# Fitting a nanobody to a surface of greasy patches and polar loops

How does one binder cover oily side chains while also satisfying the polar groups beside them? Burying hydrocarbon is generally favorable, but burying a charge or a backbone amide is costly unless it finds a partner. Our target, a TIGR03067 domain-containing protein from Bacteroidota, puts both kinds of chemistry in one site. All structures and binding changes here are computed, and none has been confirmed by measurement.

Target: MKLLTFIAFLTISLNGQLPISTKVQQQLDGTWLPIRQEINGEQIPDKFLSIQKLILSGNDFSMTAESTDKGKFDYEERKMDIYVKEGANAGKHFTAIYKLENDLLTICYNLGGDSYPEAFDTSNQPLFFMSVFKRSTE

Starting nanobody: EVQLVESGGGLVQAGGSLRLFCAASGFTISKDGFAWLRQAPGKRREWVALITSTGKPYYADSVKDRFTISRDNAKNTVSLQMNSLKPEDTAIYFCARLQNMIPTLWGQGTQVTVSS

This is the structural model for those sequences.
């Protein structure tokens, strides 16, 4: 009786509790520092990046610049949805695409939240914002 | 309704000066950053100047020492003083609200034309 209940919970844990999305979240976890940002096809000068920090932990984010925005994000394959719960942008939803390559996290946002970007390109899209992050060393 | 409206554009001769204004309505500016960007015909929009919520200014190299960004929280405005204007400064100038450095609101723009 107790053993069967324990085996059932353990079986569920082993067979279905770690989907690919959970593994990708662990790869995204950490502190990320922007090294390049782009809006409407123009690179933002590096002097505007120095105060910015993105922290990802599970499905939680914290984005610090002049103040701190906090909230939740969902992701699949290459798409991300960002829901700001606290801070200057509280109540906003951003759609995005992302990629993780060679410890560089690239996120291309649609700040309008009404469609996903189709490429990592902000040209001719005034609400498209792209940020390339490097992982901070411990 | 929340909006930004730029004004103060016009035609000016090279070497002249012009002051742009960005008026915010529907919110108070005291906790936000602001940027001026410009777009010349056939060109992409480029950053010109930025001012933080605490009043710290930043400038693109092309306008440094000629342009001054400032804010007046009491009047709910941001301004751009443009001195020693050159023909290459000809553009539509846009004001942007920066909420935690994210450009979340744009004005419609004001035309600046610098004749040689």
């Amino acid at each position: 009786m107790k053993l069967l209940t324990f085996i059932a919970f353990l079986t569920i844990s082993l067979n279905g509790q770690l989907p690919i999305s959970t593994k990708v979240q662990q790869q995204l976890d950490g502190t990320w520092l922007p090294i390049r940002q782009e809006i409407n096809g123009e690179q933002i000068p590096d002097k505007f990046l120095s105060i910015q920090k993105l922290i990802l932990s599970g499905n939680d984010f914290s984005m610090t610049a002049e103040s701190t925005d906090k909230g939740k994000f969902d992701y699949e394959e290459r798409k991300m949805d960002i829901y700001v719960k606290e801070g200057a942008n509280a109540g906003k939803h951003f759609t995005a695409i992302y990629k993780l390559e060679n410890d560089l996290l690239t996120i291309c946002y649609n700040l309008g939240g009404d469609s996903y970007p189709e490429a990592f390109d902000t040209s001719n899209q005034p609400l498209f914002f792209m940020s390339v992050f490097k992982r901070s060393t411990e | 309704e929340v909006q930004l409206v730029e004004s103060g554009g016009g035609l000016v001769q090279a070497g002249g000066s012009l002051r742009l204004f960005c008026a915010a309505s529907g919110f108070t500016i005291s906790k936000d950053g602001f940027a001026w960007l410009r777009q010349a015909p056939g060109k992409r929009r480029e950053w010109v100047a930025l001012i933080t919520s605490t009043g710290k200014p930043y400038y693109a190299d092309s306008v440094k020492d000629r342009f001054t960004i400032s804010r007046d929280n009491a009047k709910n405005t941001v301004s751009l003083q443009m001195n020693s204007l050159k023909p290459e400064d000809t553009a539509i100038y846009f004001c942007a609200r920066l909420q935690n450095m994210i450009p979340t609101l744009w004005g419609q723009g004001t035309q600046v034309t610098v004749s040689s």

Numbering runs sequentially along each chain, without an antibody scheme. In the starting model, the binder's framework W47 and CDR2 cover target F48, while CDR3 reaches from the target's loop around E66 to L111 and F129. Each mutant is built on, and compared with, the best design so far.

## CDR3 and neighboring CDR1

With Q99K, the binder is predicted to hold the target more firmly. The CDR3 glutamine hydrogen-bonds to target K92 and the backbone of A88. Lysine gives up both bonds and packs on A88, keeping a backbone hydrogen bond to target N89. Elsewhere, binder R45 gains a salt bridge to target E42, while binder S53 loses its bonds to target E66. Lysine's long hydrocarbon stem may suit A88, though the benefit could be spread across the interface. Q99K is carried forward.

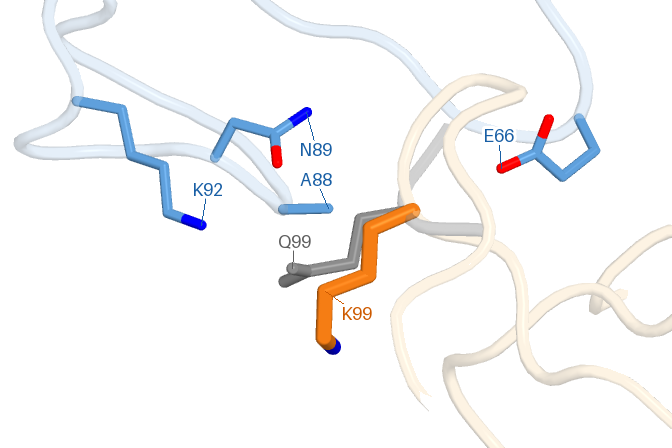
Q99K near target A88, N89 and K92, with the old side chain gray, the new one orange and target residues blue. Dashes in these pictures mark polar contacts in a single prediction; some don't hold up in repeat predictions, and the text doesn't count them.

The prediction for G33D is a large loss of affinity. This CDR1 glycine only grazes target E66, and with aspartate there the model finds no reliable way to seat the binder. A new carboxylate beside a glutamate could bring both repulsion and crowding, but there are no contacts to check that against.

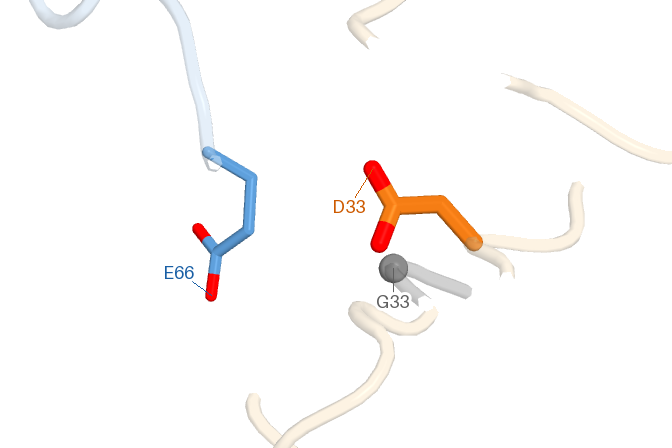
G33D beside target E66.

In the K99L mutant, the modelled interaction is greatly weakened. Leucine keeps the backbone bond to target N89, but its packing moves from A88 to N89, and the binder's R45 salt bridge disappears. Hydrocarbon alone is evidently not enough: a branched, nonpolar tip may suit this loop less well than a flexible chain with a charged end.

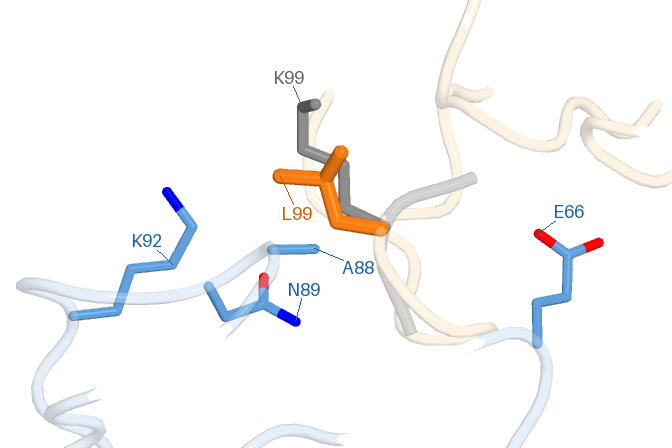
K99L among target E66, A88, N89 and K92.

The M101L substitution compromises predicted affinity. Methionine in CDR3 packs on target I44, Q52 and A65, and its backbone hydrogen-bonds to E66. Leucine retains only Q52 and A65. The two are similar in volume, so the difference probably lies in methionine's longer, unbranched reach.

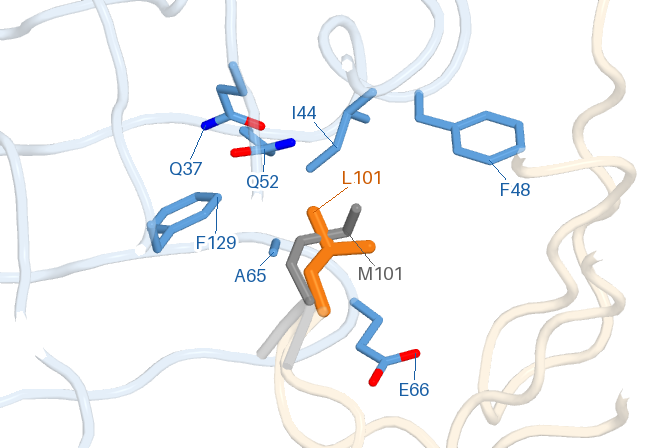
M101L with target residues including I44, Q52, A65 and E66.

## CDR2, between the target's F48 and E66

With L50V, the binder's computed hold is looser. The CDR2 leucine touches both F48 and I51 on the target, whereas valine, one carbon shorter, reaches only F48. That likely leaves the hydrophobic patch less well covered.

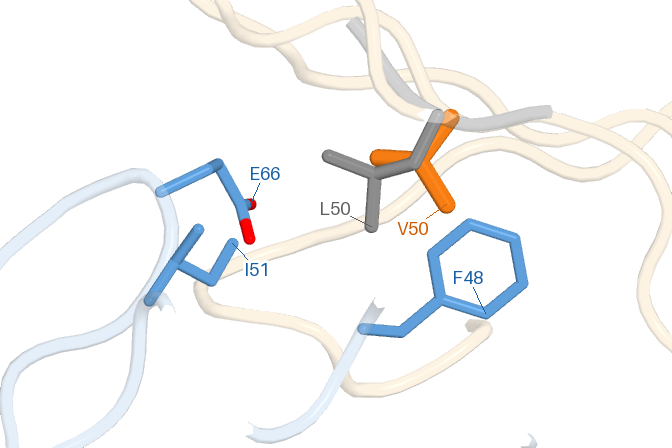
L50V near target F48, I51 and E66.

Together, T52F and Y59V are predicted to reduce affinity. Binder T52 packs on target E66, and phenylalanine adds I51. Binder Y59 hardly meets the target, while valine makes a backbone hydrogen bond to target K47. Against these gains, binder Y58 loses its packing on I51 and the R45 salt bridge goes. The ring may displace a neighbor, but this mutant cannot separate the two substitutions.

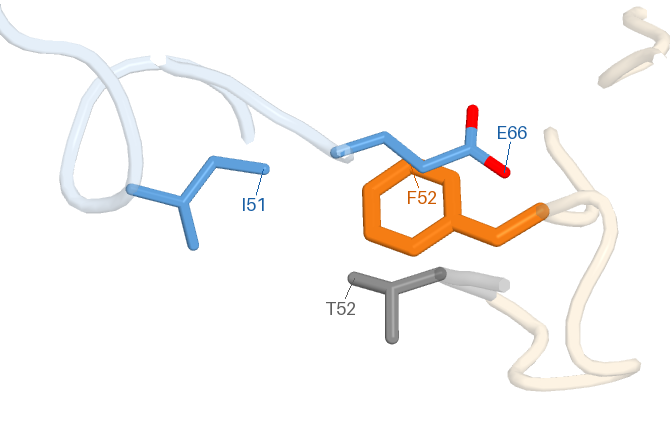
T52F next to target I51 and E66.

## CDR3 along the E66 loop

In the L98P mutant, the predicted interaction is much weaker. Both residues pack on target E66, so the local contact does not explain it. Farther off, binder W47 loses target I44 and R45 loses E42. Proline restricts the backbone and removes an amide hydrogen, which could reshape the base of CDR3.

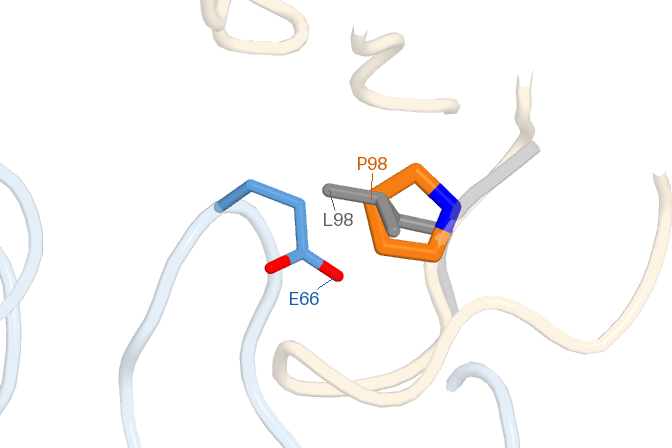
L98P beside target E66.

The N100H substitution leaves predicted affinity about the same. Asparagine hydrogen-bonds to the backbone of target M63 and S67 and packs on D69. Histidine instead packs on M63, L111 and F129, keeping a backbone bond to E66. New packing plausibly offsets the lost polar bonds. The binder's R45 salt bridge vanishes here too, which cautions against blaming it for earlier losses. The best design so far keeps N100.

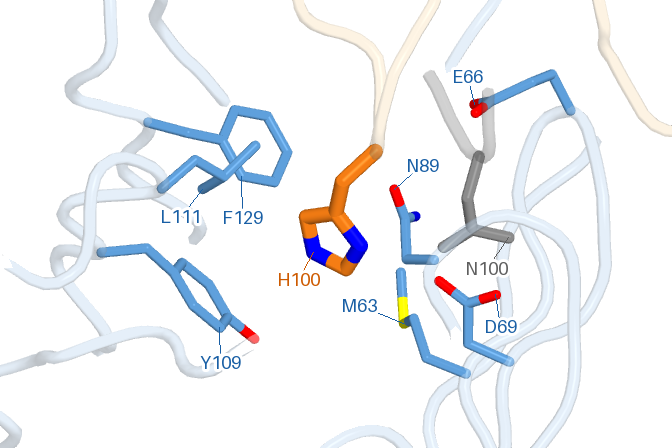
N100H with target residues including M63, E66, D69, L111 and F129.

## The CDR2 and CDR1 flanks

With Y58L, the binder is expected to grip the target more firmly. Tyrosine and leucine both pack on target F48 and I51, and the mutant also brings binder K56 onto I51. The smaller, fully nonpolar side chain may fit this patch more comfortably and leave room for its neighbor. Y58L joins the best design so far.

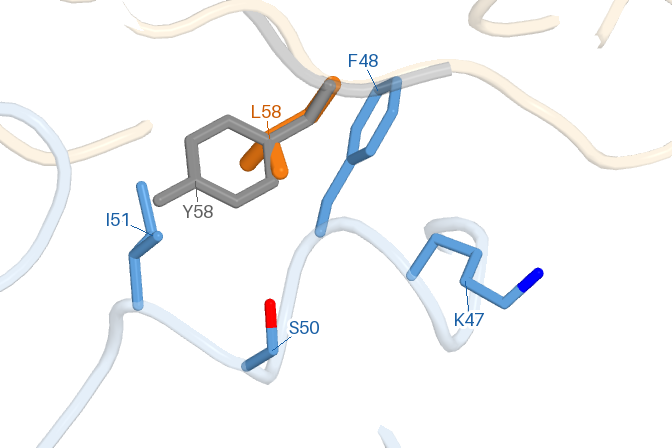
Y58L near target K47, F48, S50 and I51.

For D32Y combined with S53N, the prediction is a large gain in affinity. In CDR1, aspartate has no lasting contact, whereas tyrosine packs on target A88. In CDR2, serine only brushes target E66, whereas asparagine packs on S67 and forms a backbone-to-backbone hydrogen bond with E66. Binder L50, K99 and I102 also pick up packing. The pair may steady the binder against both target loops, though neither substitution can claim the gain alone. Both are kept.

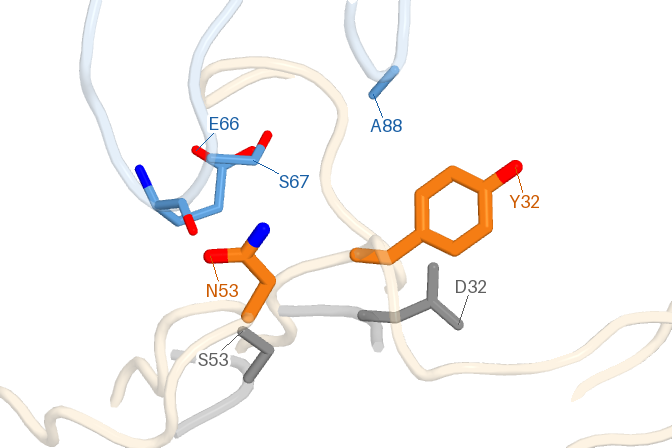
D32Y and S53N with target E66, S67 and A88.

In the T52Y mutant, the computed interaction is sharply weakened. Like phenylalanine before it, tyrosine keeps target E66 and adds I51. Binder L50 also gains I51, but K56 loses it. Both mutants with a ring at 52 fare worse and pull a neighbor off I51, suggesting that this spot is too crowded for an aromatic.

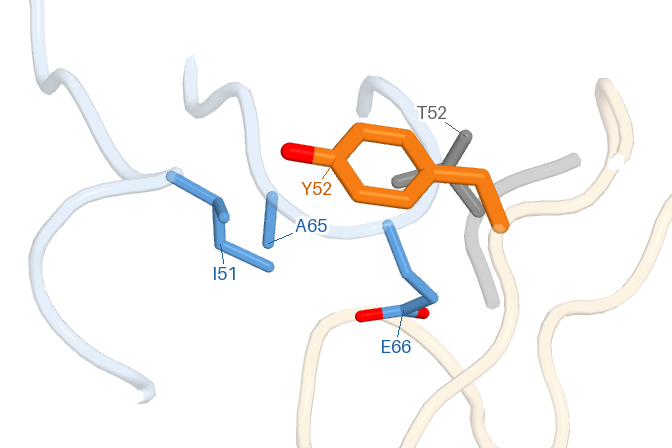
T52Y among target I51, A65 and E66.

The Y32G substitution lowers predicted affinity. Glycine cannot reach target A88, and the packing recently gained by binder L50, K99 and I102 goes as well. Binder K64 also ends up near the like-charged target K47. Because N53 stays in place, this supports a contribution from the tyrosine itself, though it does not tell us what N53 adds.

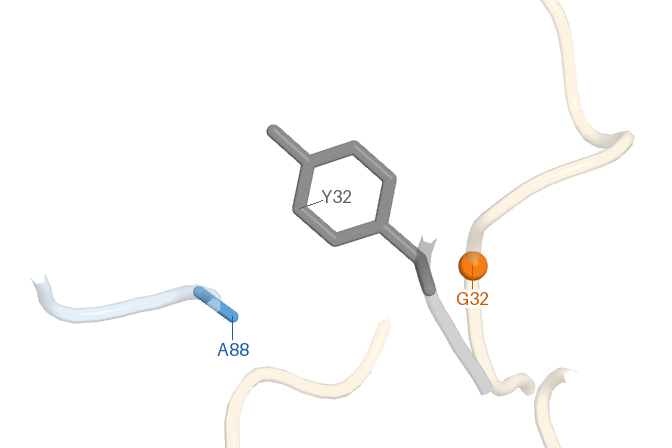
Y32G near target A88.

## CDR3 between the E66 and A88 loops

With L98V and K99G together, the binder is predicted to hold less firmly. Valine still packs on target E66. Glycine preserves the backbone bond to target N89 but loses lysine's packing on A88 and N89. Next door, binder N100 loses its bonds to the backbone of target M63 and S67. A looser CDR3 is a plausible cause, and either substitution could contribute.

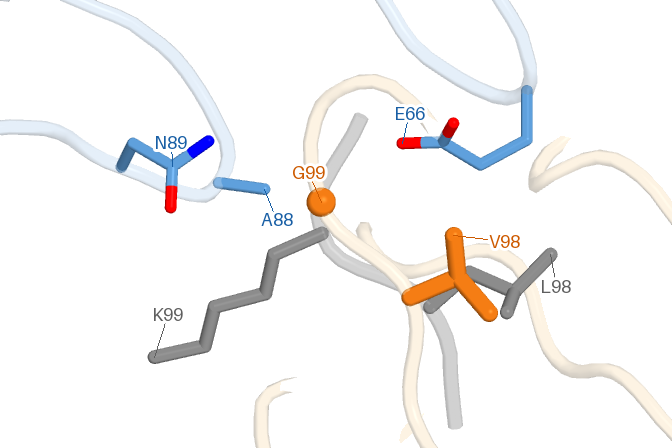
L98V and K99G with target E66, A88 and N89.

L98F comes out as strongly affinity-reducing in the model. Phenylalanine packs on target E66 just as leucine does, yet binder M101 loses target I44, K56 loses I51, and R44 loses a salt bridge to E42. Every residue tried at 98 touches E66, so leucine's apparent advantage probably comes from how its shape positions the surrounding binder.

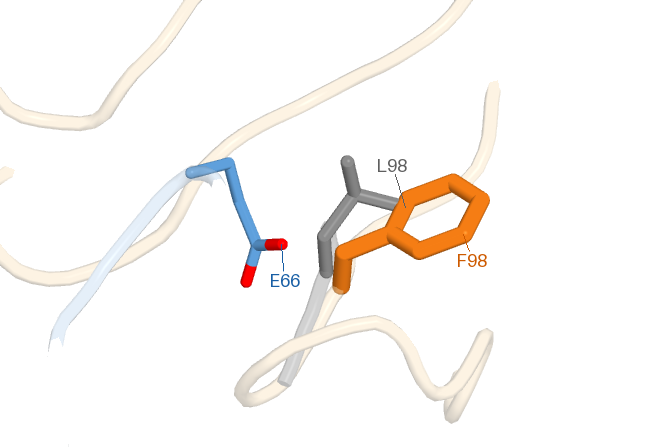
L98F beside target E66.

In the K99W mutant, the predicted interaction is far weaker. Tryptophan hydrogen-bonds to target N89 and packs on N89, K92, F94 and L111. However, it gives up lysine's contact with A88 and the backbone bond to N89, and binder N100 again loses its bonds to the M63 and S67 backbone. The bulky ring seems to win its new contacts by disturbing the loop's fit.

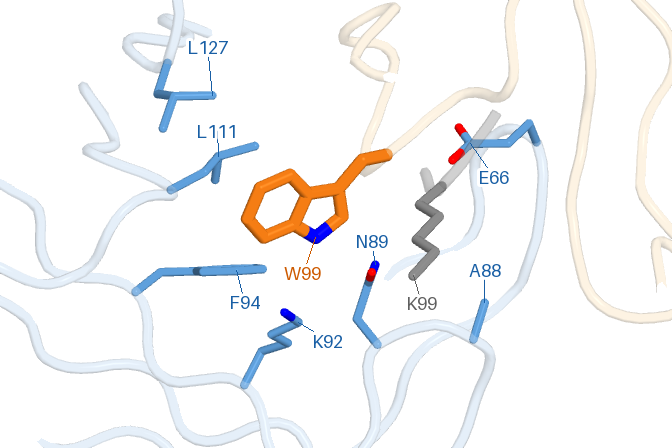
K99W with target residues including A88, N89, K92, F94 and L111.

## The whole interface

The best design overall carries D32Y, S53N, Y58L and Q99K. It is predicted to bind far better than the starting nanobody, and its interface is modelled with confidence.

Final nanobody: EVQLVESGGGLVQAGGSLRLFCAASGFTISKYGFAWLRQAPGKRREWVALITNTGKPLYADSVKDRFTISRDNAKNTVSLQMNSLKPEDTAIYFCARLKNMIPTLWGQGTQVTVSS

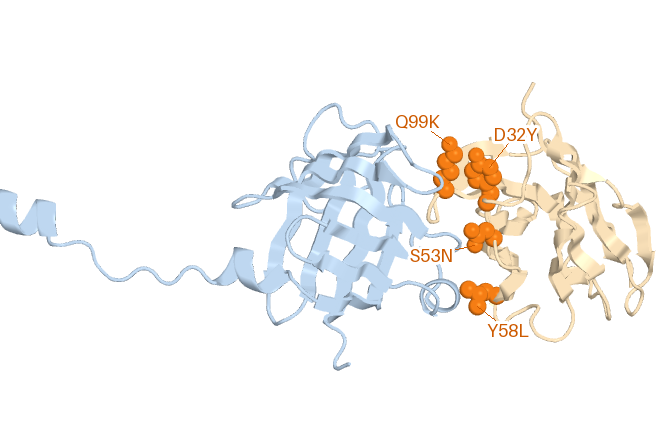
The final complex, with the target pale blue, the binder pale orange and side chains that differ from the start as orange spheres.

On the target's hydrophobic surfaces, the predictions favor aliphatic side chains of the right length. Leucines at binder 50 and 58 cover target F48 alongside W47, with L58 also reaching I51. Methionine at 101 spans target I44, Q52 and A65. Binder I102, never varied, rests on target I39, L111 and F129.

The target's E66 loop is held largely through backbone hydrogen bonds involving binder N53, N100 and M101, with histidine a comparable option at 100. Around E66 itself, the models prefer glycine at 33, threonine at 52 and leucine at 98. At the target's A88 and N89, they favor tyrosine at 32 and the long, flexible lysine at 99. Untested salt bridges, binder R44 to target E42 and binder D61 to target K47, complete the interface.

The predictions argue against aspartate at 33, aromatic rings at 52 or 98, proline at 98, leucine or tryptophan at 99, and shorter side chains at 32, 50 or 101. Across this site, they favor side chains that fill their own space while leaving their neighbors' contacts intact.